Swaps in a minibinder against an ArsR family regulator

The starting design was a 64-residue minibinder with a helix and four strands, modelled against an ArsR family transcriptional regulator from Roseibium. All structures and outcomes here were computed predictions, and none was tested experimentally.

Target sequence: MDVSKTTVLFLCRDNALLGPLAEAYFNRQGGGLVRSFSAGVDPVDELDSNVTRLLCARGMSVDGLGPKSFEVFTMAHAPLPDRLIVLDGCFLPELPKPWQGEVPVHNWCVAAGVGYPRSYSAAAEYFRRIRNAVDRVLEPGPRETYPSTRVA

Starting design: MLSREEILEIFKKVIEELKKVKGENFYKDDIIVEIKTKDGEEIVVDVYDGGISLFVDDELYFKV

Structure prediction before any mutation:
Amino acid sequence: MDVSKTTVLFLCRDNALLGPLAEAYFNRQGGGLVRSFSAGVDPVDELDSNVTRLLCARGMSVDGLGPKSFEVFTMAHAPLPDRLIVLDGCFLPELPKPWQGEVPVHNWCVAAGVGYPRSYSAAAEYFRRIRNAVDRVLEPGPRETYPSTRVA
Amino acid sequence: MLSREEILEIFKKVIEELKKVKGENFYKDDIIVEIKTKDGEEIVVDVYDGGISLFVDDELYFKV
């Protein structure tokens, strides 16, 4: 099997805010060697408007972003993600059968608790945490990493 | 509903207040200002990486 890219799946409750932000930033930073998607355990119909506003303000594309069920990625013809990254503590009681024993799961917990706030300022802080986590994963070799600057 | 001219005046006022509070170099910090008008409109001024963006609801009005 000729697989040229590492694939990451970001998972959150509704795939309206955290997943799309992570997907957009990861794909921008990955330089064509990696690919990510995002999905929800219980997806809603539309992106949170703060995704569009934040990405616009940061000069990033919203192309291809949208809430979707994790089940899209468990279909028989779907390639397995190399890693599953849970953003908000959402849990599947049991991983889908294709992923069991095959897909490592990581928890980043960039937004705490049920009902986390979704103001522009809150979304900007979640995005800062996402960017820091992505940068750590994608940076080769040892580099000094600083705590995030103050939330704006 | 705010006109473009009224939005520009709000933008100027926000910039002047940021200068008063943070100094002339405020744009070097990351700052978010959120304003809700009495008519329910949400204004966001996002200062990031030396640039400034102004939204009214979901629409970008200024980016400098």
């Amino acid at each position: 099997m000729d697989v040229s890219k590492t694939t990451v799946l970001f998972l959150c409750r509704d795939n309206a805010l955290l997943g799309p932000l992570a997907e957009a930033y990861f794909n921008r930073q990955g330089g064509g060697l990696v690919r990510s998607f995002s999905a929800g355990v219980d997806p809603v119909d539309e992106l949170d408007s703060n995704v569009t506003r934040l990405l616009c303000a940061r000069g990033m594309s919203v192309d291809g972003l949208g809430p979707k069920s994790f089940e899209v990625f468990t279909m028989a013809h779907a390639p397995l993600p190399d890693r599953l990254i849970v953003l908000d503590g959402c849990f599947l009681p049991e991983l889908p059968k294709p992923w069991q024993g095959e897909v490592p799961v990581h928890n980043w917990c960039v937004a705490a608790g049920v009902g986390y706030p979704r103001s522009y300022s809150a979304a900007a802080e979640y995005f800062r945490r996402i960017r820091n986590a992505v940068d750590r994963v994608l940076e080769p070799g040892p580099r000094e990493t600083y705590p995030s600057t103050r939330v704006a | 509903m705010l006109s473009r001219e009224e939005i520009l005046e709000i933008f100027k006022k926000v910039i002047e207040e940021l200068k008063k509070v943070k100094g002339e170099n405020f744009y070097k910090d990351d700052i978010i200002v959120e304003i809700k008008t009495k008519d329910g409109e949400e204004i966001v001024v996002d200062v990031y990486d030396g640039g400034i963006s102004l939204f009214v609801d979901d629409e970008l009005y200024f980016k400098v």

The binder laid its sheet against a mostly helical patch of the target. Binder Ile32, Val44 and Asp46 gathered around target Tyr120, with Asp46 also pairing with target Arg58, and binder Glu34 hydrogen-bonded to target Ser121. Binder Tyr48 rested on target Arg58, binder Phe55 covered target Arg53, Cys56 and Ala57, and binder Glu42 formed a salt bridge with target Arg53. Further hydrogen bonds ran from binder Asp58 to target Ser49 and from binder Lys63 to the backbone of target Ala57. Every swap was made in the binder, and each design was compared with the baseline, the best design up to that point.

The first design, p.Asp46Glu, lengthened the strand 2 acid that formed a salt bridge with target Arg58 and both touched and hydrogen-bonded to target Tyr120. It was predicted to bind far more weakly and was dropped. No reliable pose emerged. Since the charge was unchanged, the extra methylene probably moved the carboxylate away from the spot where it could serve both partners.

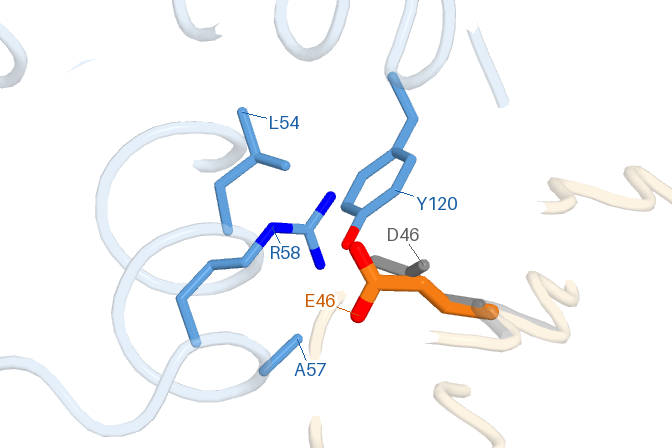
The p.Asp46Glu variant laid onto the baseline pose, with the old side chain in gray, the new one in orange, and target Leu54, Ala57, Arg58 and Tyr120 in blue. Throughout, dashed lines are the polar contacts of just the one model drawn; the discussion ignores those that don't recur across predictions.

The swap p.Val44Ile enlarged a strand 2 residue that leaned on target Tyr120. Predicted binding was about the same, so valine stayed. Isoleucine reached target Arg53 as well as Tyr120, and binder Asp58 picked up a salt bridge to that arginine. The site apparently had room for another carbon but gained little from it.

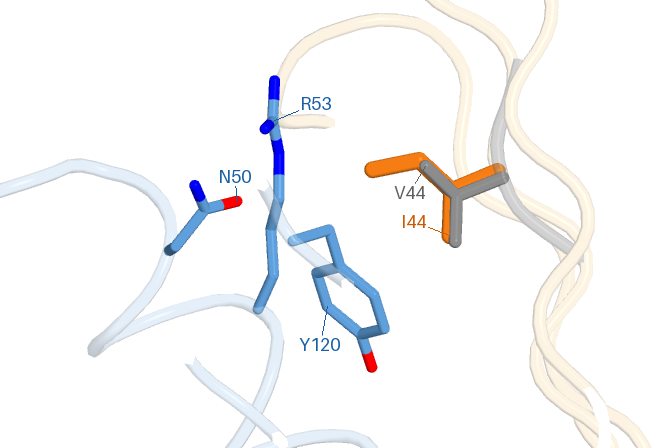
The p.Val44Ile swap beside target Asn50, Arg53 and Tyr120.

With p.Asp46Trp, a large aromatic replaced the aspartate linking target Arg58 and Tyr120. This was predicted to destabilize the complex severely, and the baseline stood. The binder could not be placed with confidence. Together with the glutamate result, this suggested that the site needed both a negative charge and a short side chain.

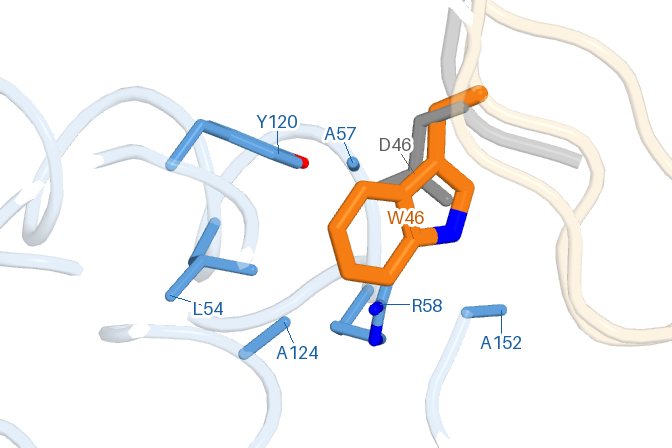
The p.Asp46Trp variant laid onto the baseline pose, among target Leu54, Ala57, Arg58, Tyr120, Ala124 and Ala152.

The next design combined p.Ile52Ala, at a strand 3 position with no steady target contact, and p.Asp58Gln, at the loop residue hydrogen-bonded to target Ser49. The pair was predicted to weaken binding greatly and was discarded. There was no dependable pose to inspect. Trimming the isoleucine may have loosened the binder's own fold, but the effects of the two swaps could not be separated.

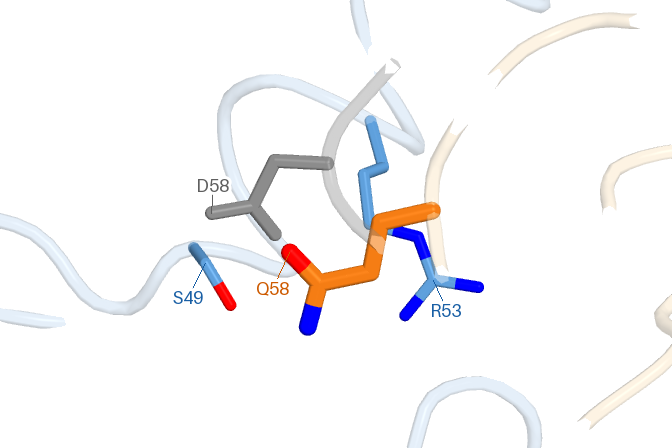
The p.Asp58Gln swap with target Ser49 and Arg53.

In strand 1, p.Ile32Leu moved the branch point of a side chain lying against target Tyr120. The design was predicted to bind much more weakly, and isoleucine remained. Its position on the target was uncertain. The two residues are the same size, so shape was the likely cause: branching at the beta carbon suits a strand and may have fitted the tyrosine ring better.

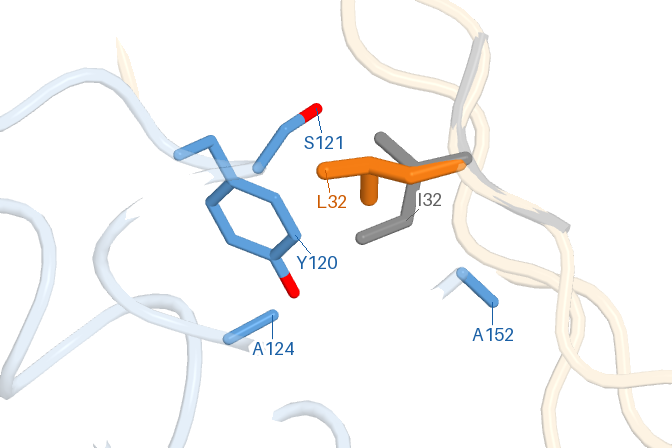
The p.Ile32Leu variant laid onto the baseline pose, near target Tyr120, Ser121, Ala124 and Ala152.

The loop swap p.Asp29Leu put a hydrophobic residue in place of an acid that had no lasting contact with the target. It left predicted binding essentially unchanged and was not kept. Leucine found no steady partner either, although binder Phe55 now touched target Tyr120. Position 29 seemed to lie outside the working interface.

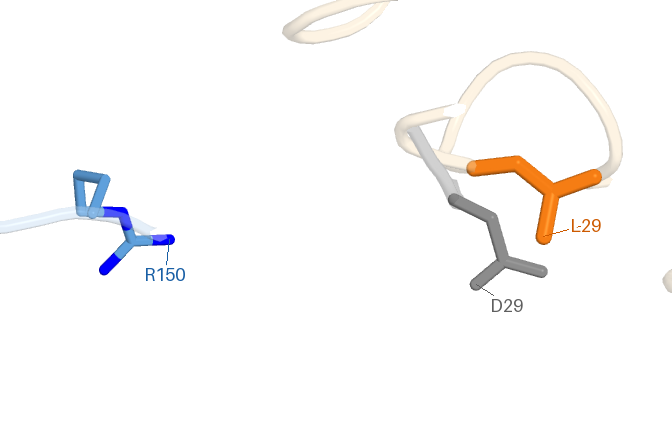
The p.Asp29Leu swap with target Arg150.

Another loop swap, p.Asp58Asn, removed the charge from the residue hydrogen-bonded to target Ser49. The complex was predicted to be about as stable as before, and the baseline held. Asparagine only grazed target Ser49 and Arg53, while binder Glu34 gained contact with target Tyr120 and a hydrogen bond to its backbone. The bond to the serine appeared dispensable, or at least easily offset.

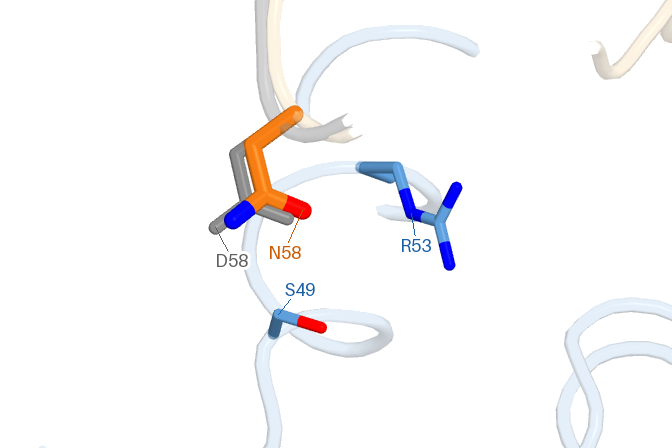
The p.Asp58Asn swap beside target Ser49 and Arg53.

Next door, p.Asp57Asn neutralized a residue that only brushed target Arg53. This design was predicted to bind about as tightly as the baseline and was set aside. Asn57 made a backbone hydrogen bond to target Arg53, and binder Glu34 engaged target Tyr120 and Ser121 more fully. The contacts did not explain why these additions brought no benefit.

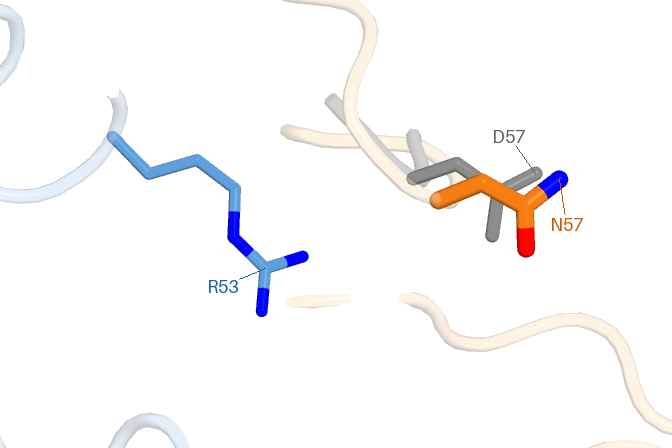
The p.Asp57Asn swap next to target Arg53.

The swap p.Glu34Arg reversed the charge of the strand 1 residue that hydrogen-bonded to the side chain and backbone of target Ser121. Binding was predicted to weaken sharply, so glutamate stayed. No trustworthy pose was found. A carboxylate can accept hydrogen bonds from backbone amides and a serine hydroxyl, and arginine, a longer donor, probably could not take over that role.

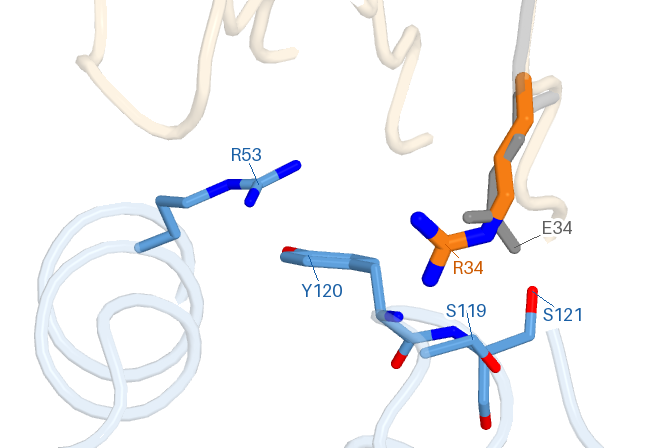
The p.Glu34Arg variant laid onto the baseline pose, with target Arg53, Ser119, Tyr120 and Ser121.

On the binder's helix, p.Lys22Arg exchanged one basic residue for another at a position without steady target contact. Predicted stability hardly moved, and the swap was not retained. Arginine also had no regular partner. Elsewhere, binder Glu34 engaged target Tyr120 and binder Lys63 bonded to the backbone of target Cys56, perhaps through small shifts in the modelled pose.

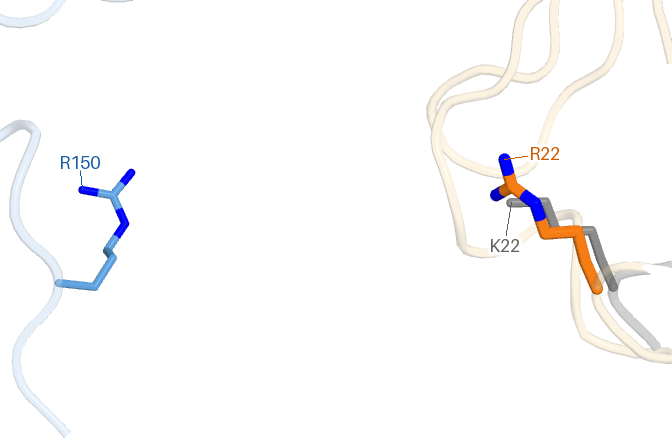
The p.Lys22Arg swap with target Arg150.

Two acids were replaced together in p.Asp30Lys and p.Glu34Leu. Binder Asp30, in a loop, had only skimmed target Ala152, whereas Glu34 held target Ser121. The design was predicted to bind far more weakly and was abandoned. It had no convincing placement on the target. Loss of the Glu34 hydrogen bonds was a plausible cause, given the arginine result, though the charge reversal at position 30 could also have contributed.

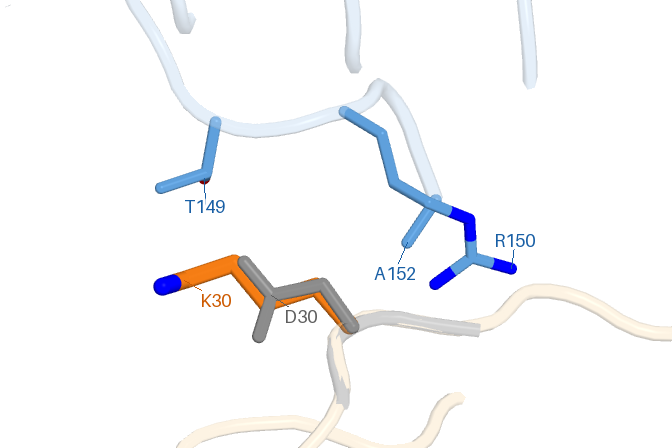
The p.Asp30Lys swap, with the variant laid onto the baseline pose near target Thr149, Arg150 and Ala152.

The pair p.Ile32Val and p.Phe55Ile shrank two hydrophobic residues, the first touching target Tyr120 and the second, on strand 3, covering target Arg53, Cys56 and Ala57. Together they were predicted to strengthen binding greatly, and this design became the baseline. Val32 touched target Tyr120 and Ser121, and Ile55 sat against target Ala57 and Tyr120. Binder Asp30 gained a salt bridge to target Arg131, and binder Glu34 lay against target Tyr120 and bonded to its backbone. Smaller, beta-branched side chains may have let the sheet settle more snugly around the tyrosine, but neither swap was tested alone.

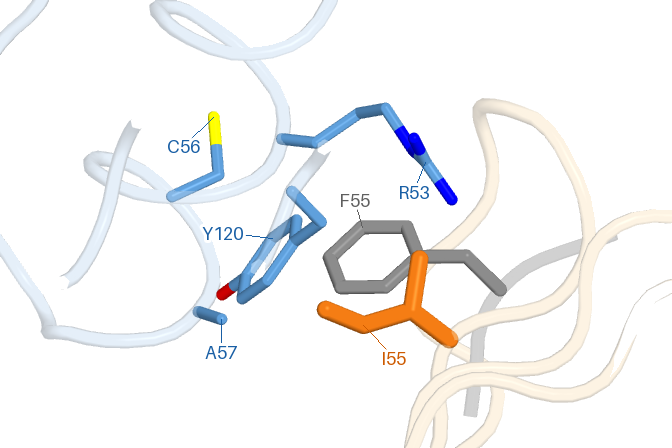
The p.Phe55Ile swap among target Arg53, Cys56, Ala57 and Tyr120.

On that baseline, p.Asp57Gly removed the side chain of a loop residue that now made a backbone hydrogen bond to target Arg53. The design was predicted to bind more tightly, and glycine was carried forward. The same hydrogen bond persisted, so the contacts offered no explanation. Glycine may have eased the turn between strands in a way that asparagine, tried on the earlier baseline, had not.

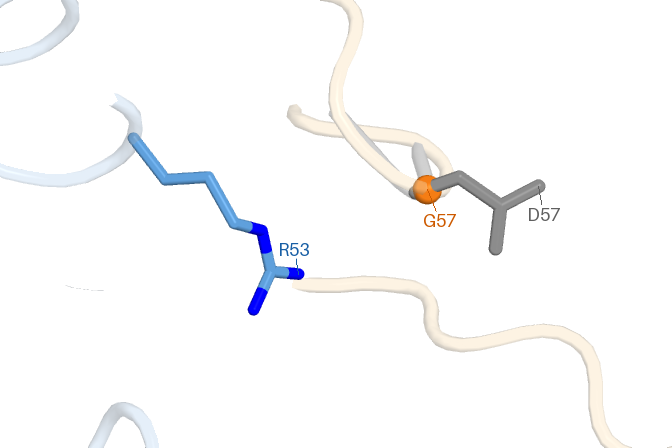
The p.Asp57Gly swap next to target Arg53.

In strand 2, p.Tyr48Met put a flexible chain in place of a ring that by then rested on target Arg58, Met60 and Arg131. It was predicted to destabilize the complex substantially, and tyrosine was retained. Methionine still touched both arginines but lost target Met60, and binder Ser53 and Ile55 lost their hold on target Ala57. The broad, rigid ring probably helped seat the neighboring strand as well as covering its own patch.

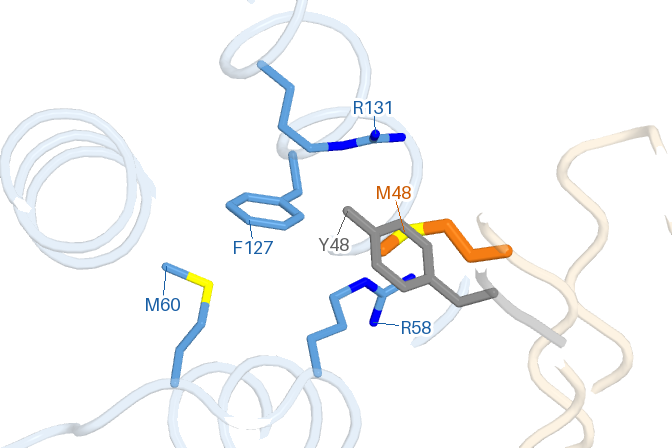
The p.Tyr48Met swap with target Arg58, Met60, Phe127 and Arg131.

In strand 4, p.Leu60Phe enlarged a residue lying against target Ala57. This design was predicted to bind more weakly and was not adopted. Phenylalanine kept that contact, but binder Ile55 no longer reached the alanine. The ring may have crowded its neighbor off a small shared surface.

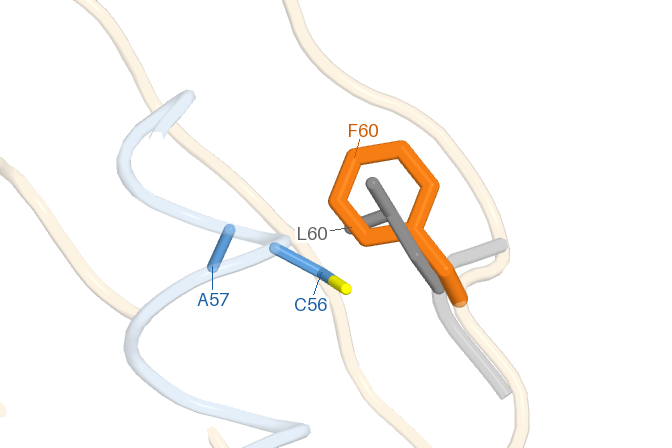
The p.Leu60Phe swap beside target Cys56 and Ala57.

Two aromatic rings came in with p.Val44Phe and p.Lys63Phe. The valine had touched target Tyr120, and the strand 4 lysine had hydrogen-bonded to the backbone of target Ala57. Predicted binding was much weaker, leaving the baseline as it was. Phe44 contacted target Arg53 and Tyr120, Phe63 had no steady partner, and binder Leu60 came away from target Ala57. Excess bulk at position 44, the lost lysine bond, or both could have been responsible.

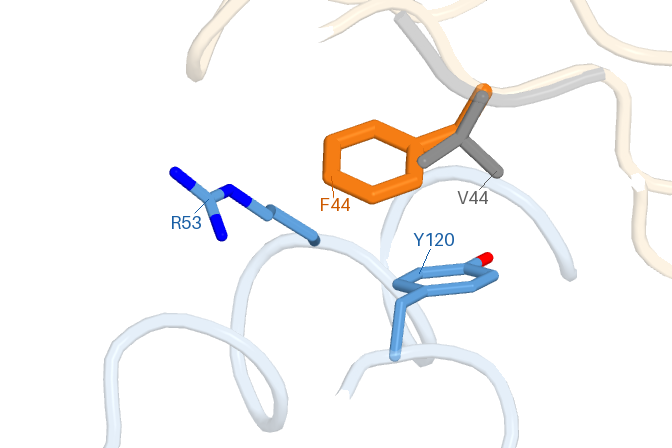
The p.Val44Phe swap with target Arg53 and Tyr120.

The swap p.Glu42Leu placed a hydrophobic side chain where a strand 2 acid had formed a salt bridge with target Arg53. It was predicted to stabilize the complex and joined the baseline. Leucine lay against the same arginine, while binder Tyr48 gained contact with target Phe127 and a hydrogen bond to target Arg131. Arginine has a long nonpolar stem, and covering it may have been worth more than an exposed ion pair, especially with binder Asp58 there to meet the charge.

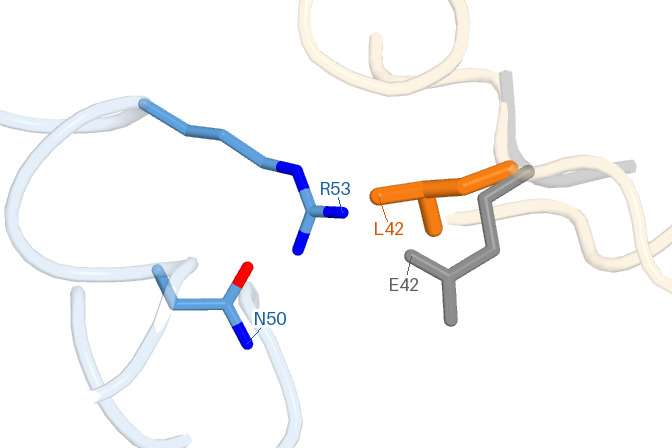
The p.Glu42Leu swap beside target Asn50 and Arg53.

With p.Glu34Met, an uncharged chain of similar length replaced the glutamate that touched target Ser119 and Tyr120 and bonded to the target's Tyr120 and Ser121 backbone and Ser121 side chain. The swap was predicted to weaken binding greatly and was rejected. The binder adopted a different pose, with Met34 against target Val114 and Glu125. As the other swaps here had suggested, the carboxylate probably fixed the binder's position on the target.

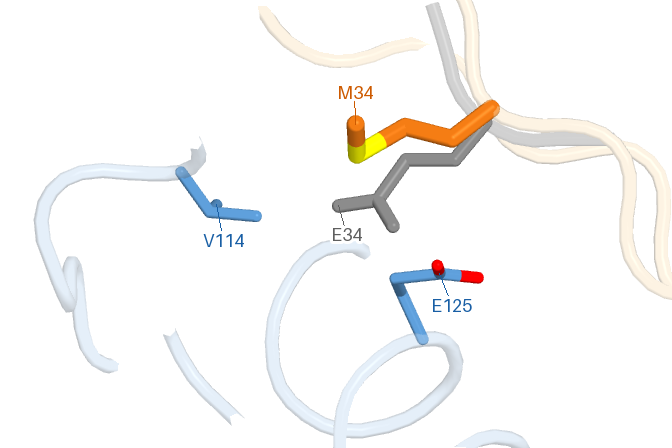
The p.Glu34Met swap, with the old binder laid onto the new pose near target Val114 and Glu125.

The best design overall carried p.Ile32Val, p.Glu42Leu, p.Phe55Ile and p.Asp57Gly. It was predicted to bind far more tightly than the starting design, and its interface was modelled with confidence.

Final design: MLSREEILEIFKKVIEELKKVKGENFYKDDIVVEIKTKDGELIVVDVYDGGISLIVGDELYFKV

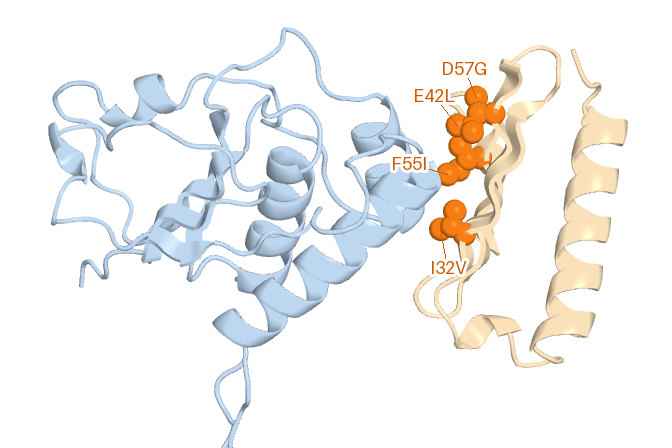
The whole final complex, with the target in pale blue, the binder in pale orange, and the side chains that differ from the start as orange spheres.

The predictions favored a sheet that surrounded target Tyr120 with compact, beta-branched side chains, here binder Val32, Val44 and Ile55, flanked by precisely placed acids. Binder position 34 called for glutamate to bond to target Tyr120 and Ser121, and position 46 for aspartate to link target Arg58 and Tyr120. Tyrosine suited binder position 48, against target Arg58, Phe127 and Arg131, with binder Asp30 also pairing with that last arginine. Around target Arg53, the preferred binder residues were leucine at 42 and glycine at 57, while binder Ser53, Ile55, Leu60 and Lys63 enclosed target Ala57.

The predictions argued against removing the acid at binder position 34, lengthening or replacing the one at 46, using leucine at 32, or giving up the ring at 48. Phenylalanine was disfavored at 60, and at 44 and 63 together. Swaps away from the interface made little difference, and added contacts alone did not ensure tighter predicted binding, which seemed to depend more on side chains whose size and shape let the whole sheet sit close to the target.